Student: An arginine juts from one helix of our target, an ArsR family transcriptional regulator from Cohaesibacter marisflavi, and a nanobody is modelled against it.

The target sequence is: MFAALSSPVRLRILLWLLEPRAHFPEQQDGDLVDDGVCVGFITEKIGLTQPTVSAHMKKLAEAELVTSKRIGNWIFYRPQRKKLKILGNWLLCAADNSSVENSTK

The starting nanobody is: QVQLVESGGGLVQPGGSLRLSCAASGFTFSKTEMNWYRQVPGQGLEWVTSIFASGIALYADSVKGRFTVSRDNPKSTVSLQMNSLKPEDTGVYYCMADLGSQGGGKHWGQGTQVTVSS

Here is the predicted structure of the unmutated complex.
């Protein structure tokens, strides 16, 4: 998980996918939120080659930060919001040690 | 009309510092991802840094720890503080506003020259 986020390219992509309506135009073949962002739009926005973008998306998927879905001939990526929320809550609890200490009494 | 105007470039010795500024108009600055790119002579554009509407900043590995991007939403200005400059930082630095959500695409400034040379 953290190795996947160590790349500024992958982190930039993930941040776009978390607010896709703020970053991408409406898609013809799928909804930006419900279906995810197609690899073509991600490729155009980041300005790398499609094989390079696909390799980054594979690393994000292997870390369980995104899921993919095929619609016709196109791959769409969604962020795994539950996984990200669990990680975020764990980090907040670890950072707020006084609150955790009180609750473990 | 979208306008982006960079300033603050110049000639500096290795190890020196410069602060670039980009004045923006013609769009909702506070909701827009703002970016810095650079063009090294004989090469394509290289992404340097982004700052999201939230204030989250991301940096290319080549500049991390040396460069700091910031935004001033009331003044519609994005700035790039460049420290510990190296000869390989030489290039034309462009401000870019990404308006992708409305299909507006990327809007670029005219660029400001940064030259790092002894």
């Amino acid at each position: 998980m953290f190795a996947a986020l160590s790349s500024p390219v992958r982190l930039r992509i993930l941040l776009w996918l978390l607010e896709p309506r703020a970053h991408f135009p409406e898609q013809q073949d799928g909804d930006l939120v419900d279906d995810g962002v197609c690899v073509g739009f991600i490729t155009e926005k980041i300005g790398l080659t499609q094989p390079t973008v696909s390799a980054h998306m594979k690393k994000l998927a292997e870390a369980e930060l995104v899921t993919s879905k095929r619609i016709g001939n196109w791959i769409f990526y969604r962020p795994q919001r539950k996984k990200l929320k669990i990680l975020g809550n764990w980090l907040l609890c670890a950072a707020d040690n006084s609150s955790v200490e009180n609750s473990t009494k | 009309q979208v306008q982006l105007v960079e300033s603050g470039g110049g000639l500096v010795q290795p190890g020196g510092s410069l602060r670039l500024s980009c004045a923006a108009s013609g769009f909702t600055f506070s909701k827009t991802e703002m970016n810095w790119y650079r063009q090294v002579p004989g090469q394509g554009l290289e992404w340097v840094t982004s700052i999201f509407a939230s204030g989250i900043a991301l940096y290319a590995d080549s500049v991390k720890g040396r460069f700091t991007v910031s935004r001033d939403n009331p003044k519609s200005t994005v700035s790039l503080q460049m420290n510990s400059l190296k000869p390989e930082d030489t290039g034309v630095y462009y401000c870019m506003a990404d308006l992708g959500s409305q299909g507006g695409g990327k809007h670029w400034g005219q660029g400001t020259q940064v030259t790092v040379s002894s």

What surrounds that arginine?

Tutor: It is Arg12, near the target's Pro8, Leu11, Leu15 and Trp16. The binder meets it with a salt bridge from Glu33 and hydrogen bonds from Asn35, Tyr37 and Ser50. Numbering is sequential along each chain, not an antibody scheme, and each design edits the best binder so far, the parent. All structures and effects here come from computational prediction, and real binding may differ.

Student: Does Leu58Val, in CDR2, make a better or a worse binder?

Tutor: Neither; it is predicted to be comparable, so the parent stays. The shorter valine still rests on the target's Leu11 and Arg12 but trades Leu15 for Pro8. Binder Glu33, Asn35 and Tyr37 lose their bonds to Arg12, while Glu33 gains a hydrogen bond to target His23. The changes seem to cancel.

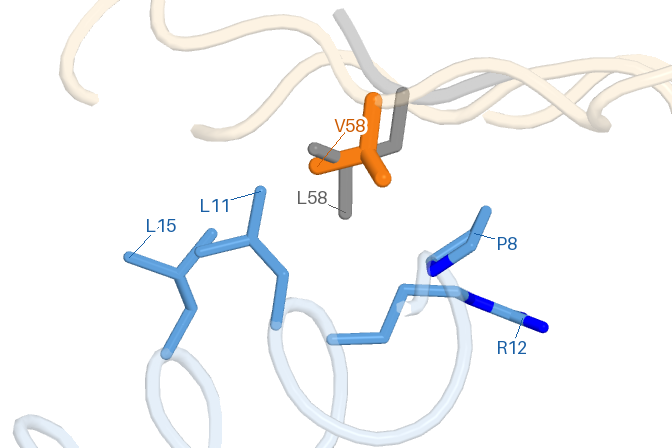
Leu58Val, with the old side chain gray, the new one orange, and target Pro8, Leu11, Arg12 and Leu15 blue. Each close-up shows one of several predicted models, with close polar atoms joined by dashes; the text counts only contacts that most of the models share.

Student: Are Asn35Lys, Ser50Ala, Phe52Leu and Asp98Pro together likely to make it stickier?

Tutor: No, it is predicted to be far less sticky, with no reliable placement on the target. In the parent, Asn35 and Ser50 bond to target Arg12, Phe52 lies against Leu15, Trp16 and His23, and Asp98 pairs with Lys45. Adding a positive charge and removing polar partners plausibly suits this basic site poorly, but no single edit can be blamed.

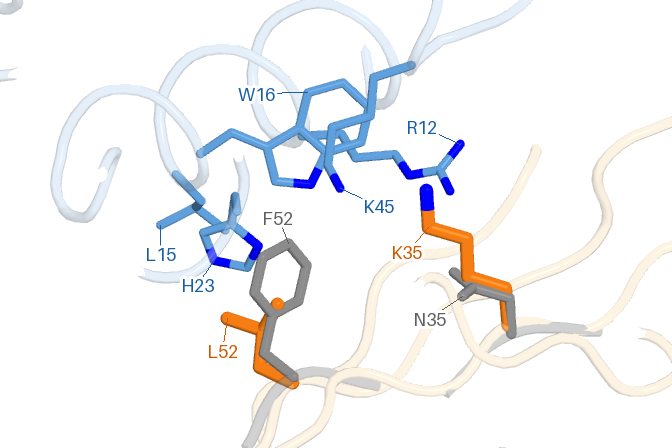
Phe52Leu and Asn35Lys laid onto the earlier pose, with target Arg12, Leu15, Trp16, His23 and Lys45.

Student: Is the design with Phe52Met, Leu58Phe, Ser101Tyr and Gln102Asp worse at binding than the parent?

Tutor: Yes, far worse in the prediction, and its position is uncertain. It alters both CDR2 residues that cover the target's helix and replaces CDR3's Ser101, which bonds to the backbone of target Ala22. Binder Gln102 has no lasting contact to lose. The old contacts don't reveal which edit matters.

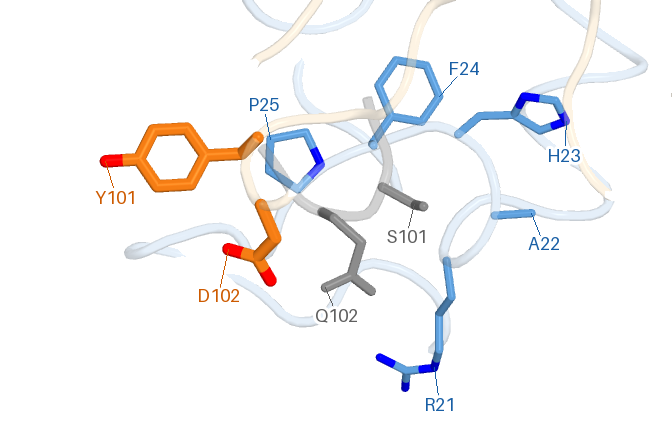
Ser101Tyr and Gln102Asp laid onto the earlier pose, with target Arg21, Ala22, His23, Phe24 and Pro25.

Student: Following Asn35Tyr and Phe52Val, how does it compare with the parent?

Tutor: It is expected to bind far worse, and no convincing complex emerges. Tyrosine may crowd the spot where asparagine meets target Arg12, and valine may be too short to cover Leu15 and Trp16 as phenylalanine does. Either could contribute.

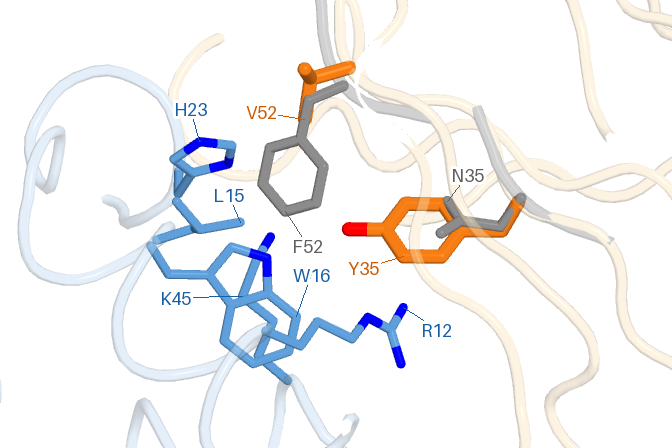
Phe52Val and Asn35Tyr laid onto the earlier pose, with target Arg12, Leu15, Trp16, His23 and Lys45.

Student: Does Asn35Arg alone give a better or a worse binder?

Tutor: A worse one, as predicted, again without a dependable pose. A small CDR1 amide that bonds to target Arg12 becomes a long, positively charged side chain. Repulsion is plausible, though bulk would also fit, since the lysine and tyrosine designs fare badly too.

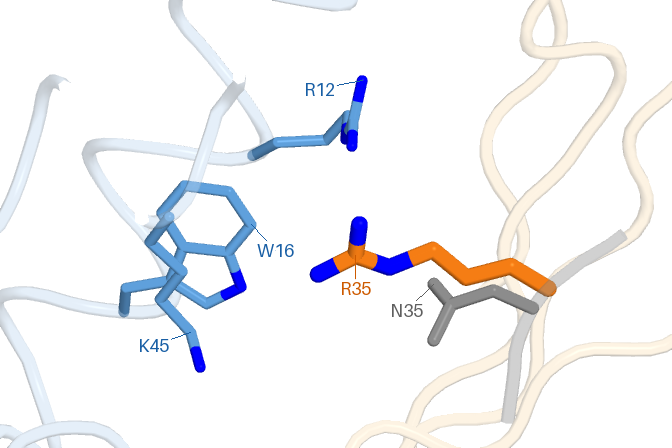
Asn35Arg with target Arg12, Trp16 and Lys45.

Student: Is Phe52Met with Leu58Val likely to make it stickier?

Tutor: Yes, it is predicted to be stickier, and this becomes the parent. Methionine keeps the packing on target Leu15 and Trp16 but leaves His23. The shifts seen with Val58 alone recur, including the lost bonds to Arg12, and binder Glu33 now also forms a salt bridge with target Lys45. Since valine alone is neutral, methionine appears to make the difference in this pairing, perhaps because its flexible chain lets the surfaces settle together.

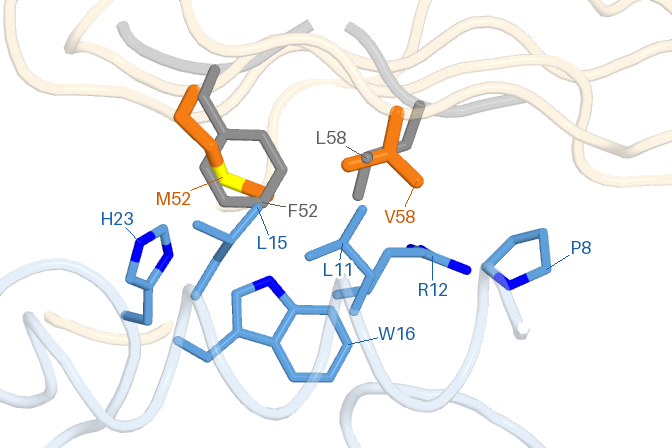
Leu58Val and Phe52Met with target Pro8, Leu11, Arg12, Leu15, Trp16 and His23.

Student: Is the Lys106Tyr design worse at binding than this parent?

Tutor: Yes, it is computed to be far worse, with no trustworthy pose. This CDR3 lysine hydrogen-bonds to the backbone of target Lys45, near a helix end. Exposed carbonyls there generally welcome a positive group, which tyrosine cannot supply, so an anchor may be lost.

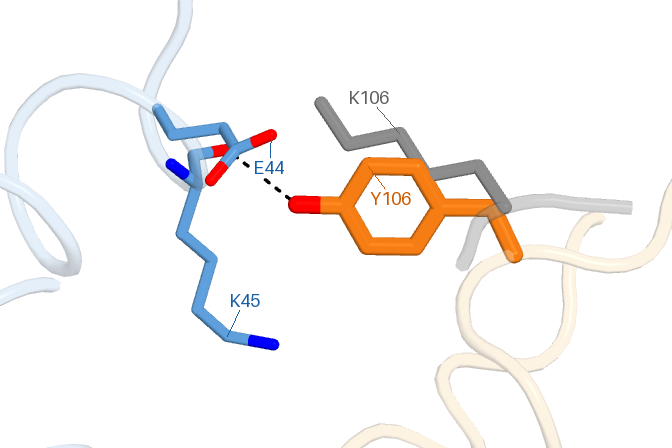
Lys106Tyr with target Glu44 and Lys45.

Student: After Gly100Tyr, how does it compare?

Tutor: It is predicted to bind better, so the edit carries forward. The CDR3 glycine only grazes the target's His23, Phe24 and Pro25. Tyrosine lies against Phe24, Pro25, Phe41, Glu44 and Lys45 and hydrogen-bonds to Glu44, while binder Ser101 gains contact with Phe24. The ring seems to fill a largely hydrophobic patch between a loop and a helix that glycine leaves bare.

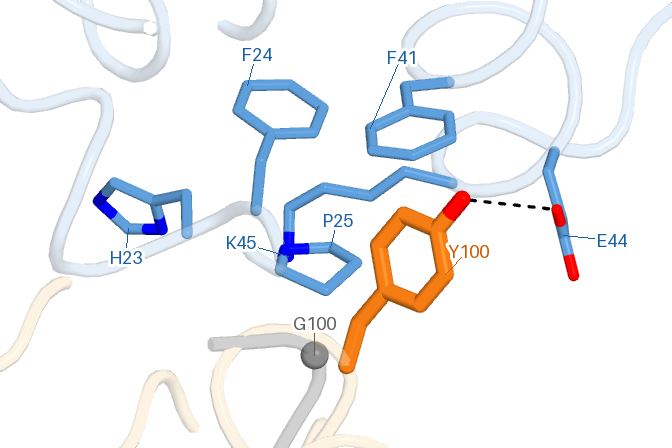
Gly100Tyr with target His23, Phe24, Pro25, Phe41, Glu44 and Lys45.

Student: Do Ser50Asp, Ile56Val, Tyr100Phe and Ser101Ala make a better or a worse binder?

Tutor: A better one in the prediction, and it is the new parent. Binder Ser50 by now only brushes target Arg12, whereas aspartate forms a salt bridge with it, and binder Asn35 regains its hydrogen bond there. Phenylalanine keeps the ring's packing without the bond to target Glu44. Val56 nearly lets go of target Leu15, and Ala101 drops the bond to Ala22 but stays against His23 and Phe24. The new charge pair is an appealing explanation, though these edits share the credit.

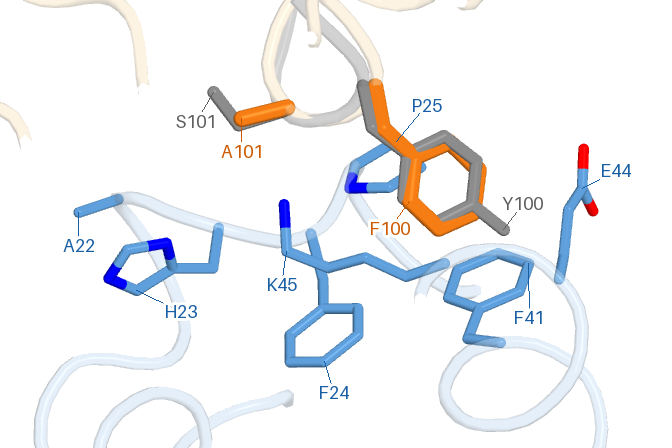
Tyr100Phe and Ser101Ala with target Ala22, His23, Phe24, Pro25, Phe41, Glu44 and Lys45.

Student: Is Ala101Tyr likely to make it stickier?

Tutor: No, binding is predicted to stay about the same, and alanine remains. Tyrosine keeps contact with target His23 and exchanges Phe24 for Ala22. This position seems to have room for a ring without rewarding one.

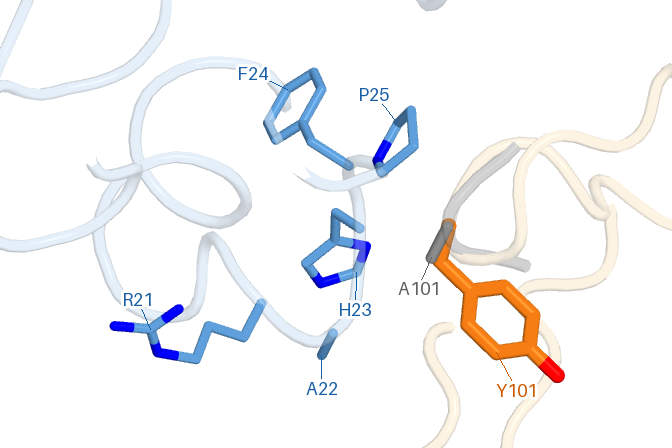
Ala101Tyr with target Arg21, Ala22, His23, Phe24 and Pro25.

Student: Is the Glu33Asp design worse at binding?

Tutor: No, the two are modelled as comparable, and glutamate stays. The shorter acid in CDR1 no longer reaches target Trp16, but keeps the hydrogen bond to His23 and the salt bridge with Lys45. That suggests the charge matters more than the reach.

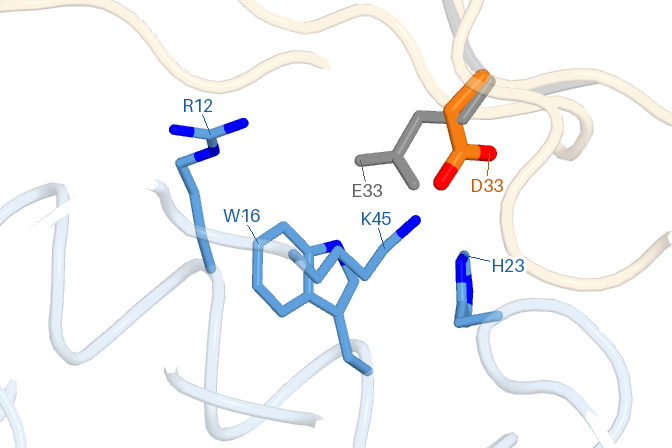
Glu33Asp with target Arg12, Trp16, His23 and Lys45.

Student: Following Val56Gly and Phe100Asn, how does it compare?

Tutor: It is expected to bind worse. Asparagine bonds to the backbone of target His23 but abandons the patch around Phe24 and Phe41, and binder Lys106 loses its backbone bond. Glycine gives up only a faint touch on target Leu15. The missing ring is the likelier cause, although glycine could also loosen CDR2.

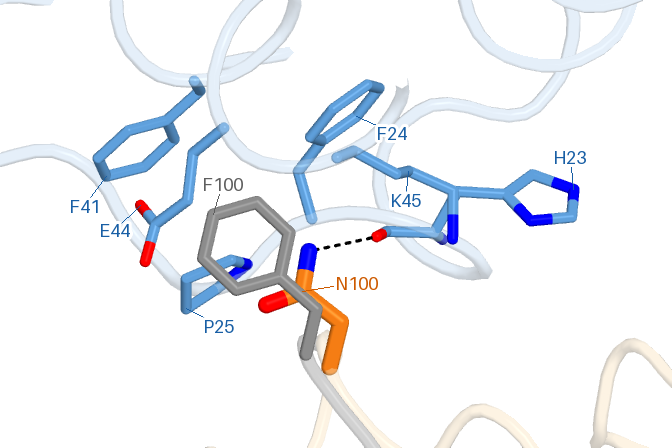
Phe100Asn with target His23, Phe24, Pro25, Phe41, Glu44 and Lys45.

Student: Do Glu33Ile and Phe100Thr make a better or a worse binder?

Tutor: A far worse one, by prediction. Isoleucine rests on target His23 but cannot make glutamate's bonds to Trp16, His23 and Lys45. Threonine scarcely reaches the patch the ring covers, and binder Asn35 loses its bond to target Arg12. Polar pairing and packing go together, so their costs can't be separated.

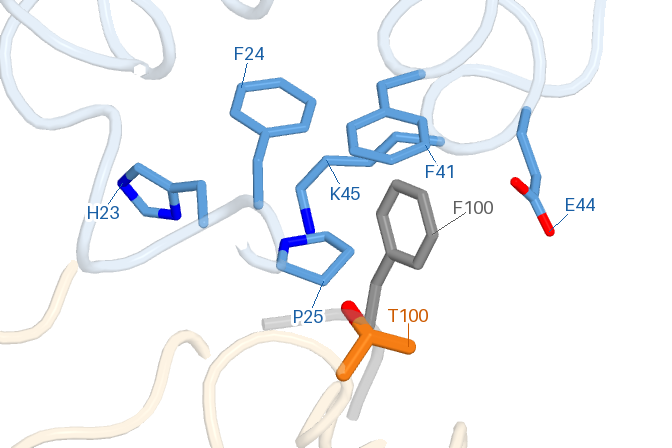
Phe100Thr with target His23, Phe24, Pro25, Phe41, Glu44 and Lys45.

Student: Are Asp50Asn, Asp98Glu, Phe100Pro and Lys106Arg likely to make it stickier?

Tutor: No, it is predicted to be far less sticky, with no clear way of docking. The design removes the charge facing target Arg12 and the ring on Phe24, and reshapes both the Asp98 and Lys106 side chains that hold target Lys45. Proline may also bend CDR3. Any of these could be responsible.

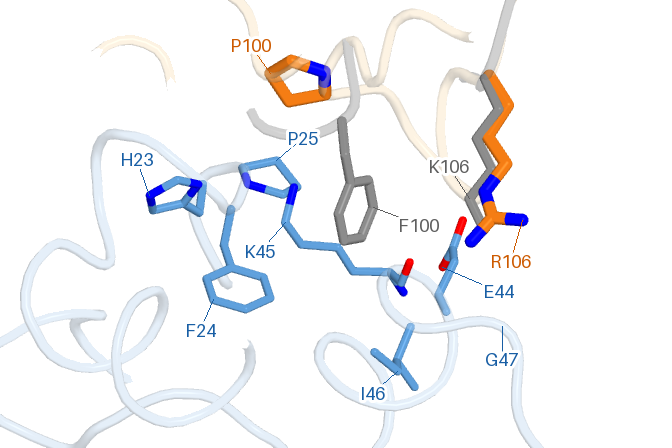
Phe100Pro and Lys106Arg laid onto the earlier pose, with target His23, Phe24, Pro25, Glu44, Lys45, Ile46 and Gly47.

Student: Is the Asp50Glu design worse at binding?

Tutor: No, they are predicted to be comparable, and aspartate stays. Glutamate keeps the salt bridge with target Arg12 and reaches Trp16, but binder Glu33 loses its own hold on Trp16. One acid apparently just takes over from the other.

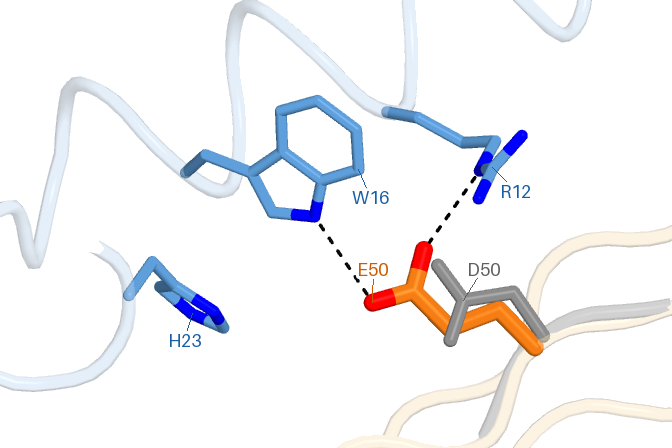
Asp50Glu with target Arg12, Trp16 and His23.

Student: After Glu33Trp, Asn35Glu, Val58Trp and Tyr59Gly, how does it compare?

Tutor: It is expected to bind far worse, and its placement is unreliable. Bulky tryptophans replace the acid paired with target Lys45 and the valine against Pro8, Leu11 and Arg12. The amide bonded to Arg12 changes too, as does a tyrosine that only skims Pro8. Crowding is plausible, but the cause is unresolved.

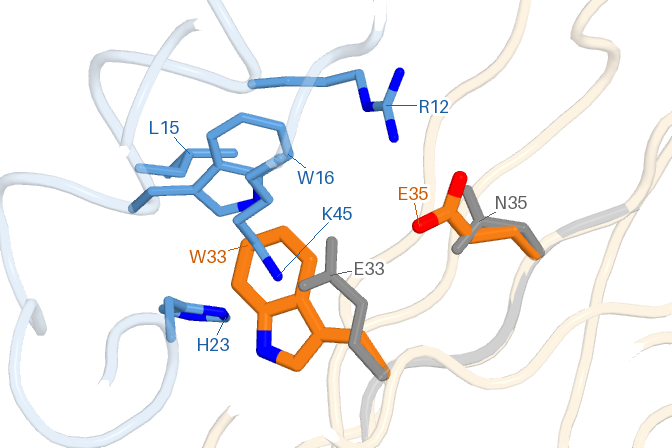
Glu33Trp and Asn35Glu laid onto the earlier pose, with target Arg12, Leu15, Trp16, His23 and Lys45.

Student: Which design comes out best overall?

Tutor: The one carrying Ser50Asp, Phe52Met, Ile56Val, Leu58Val, Gly100Phe and Ser101Ala. It is predicted to bind far better than the start, with a confidently modelled interface.

Its sequence is: QVQLVESGGGLVQPGGSLRLSCAASGFTFSKTEMNWYRQVPGQGLEWVTDIMASGVAVYADSVKGRFTVSRDNPKSTVSLQMNSLKPEDTGVYYCMADLFAQGGGKHWGQGTQVTVSS

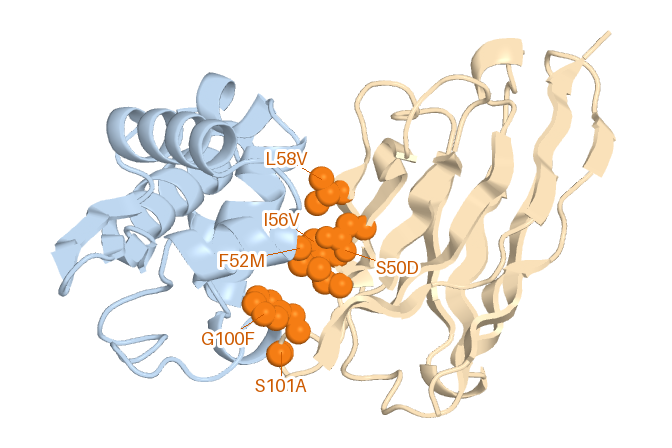
The final complex, with the target pale blue, the binder pale orange and side chains that differ from the start as orange spheres.

Student: So what does this target want from a binder?

Tutor: The predictions favor acids facing its positive charges and an aromatic ring on its hydrophobic patch. Target Arg12 is met by aspartate or glutamate at binder position 50, supported by the small Asn35. Target Lys45 pairs with Asp98 and either acid at 33, while Lys106 holds its backbone. Tyrosine or phenylalanine at 100 covers target Phe24, Pro25 and Phe41. The flexible Met52 and compact Val58 pack along the Arg12 helix, joined by the framework's Trp47 and Asp61 at target Pro8, while position 101 tolerates small or large residues.

The predictions disfavor arginine at 35 and tyrosine at 106. Less certainly, because the edits come in groups, they argue against other bulky residues at 35, large rings at 58, stripping the acids, and replacing the ring at 100 with a small side chain.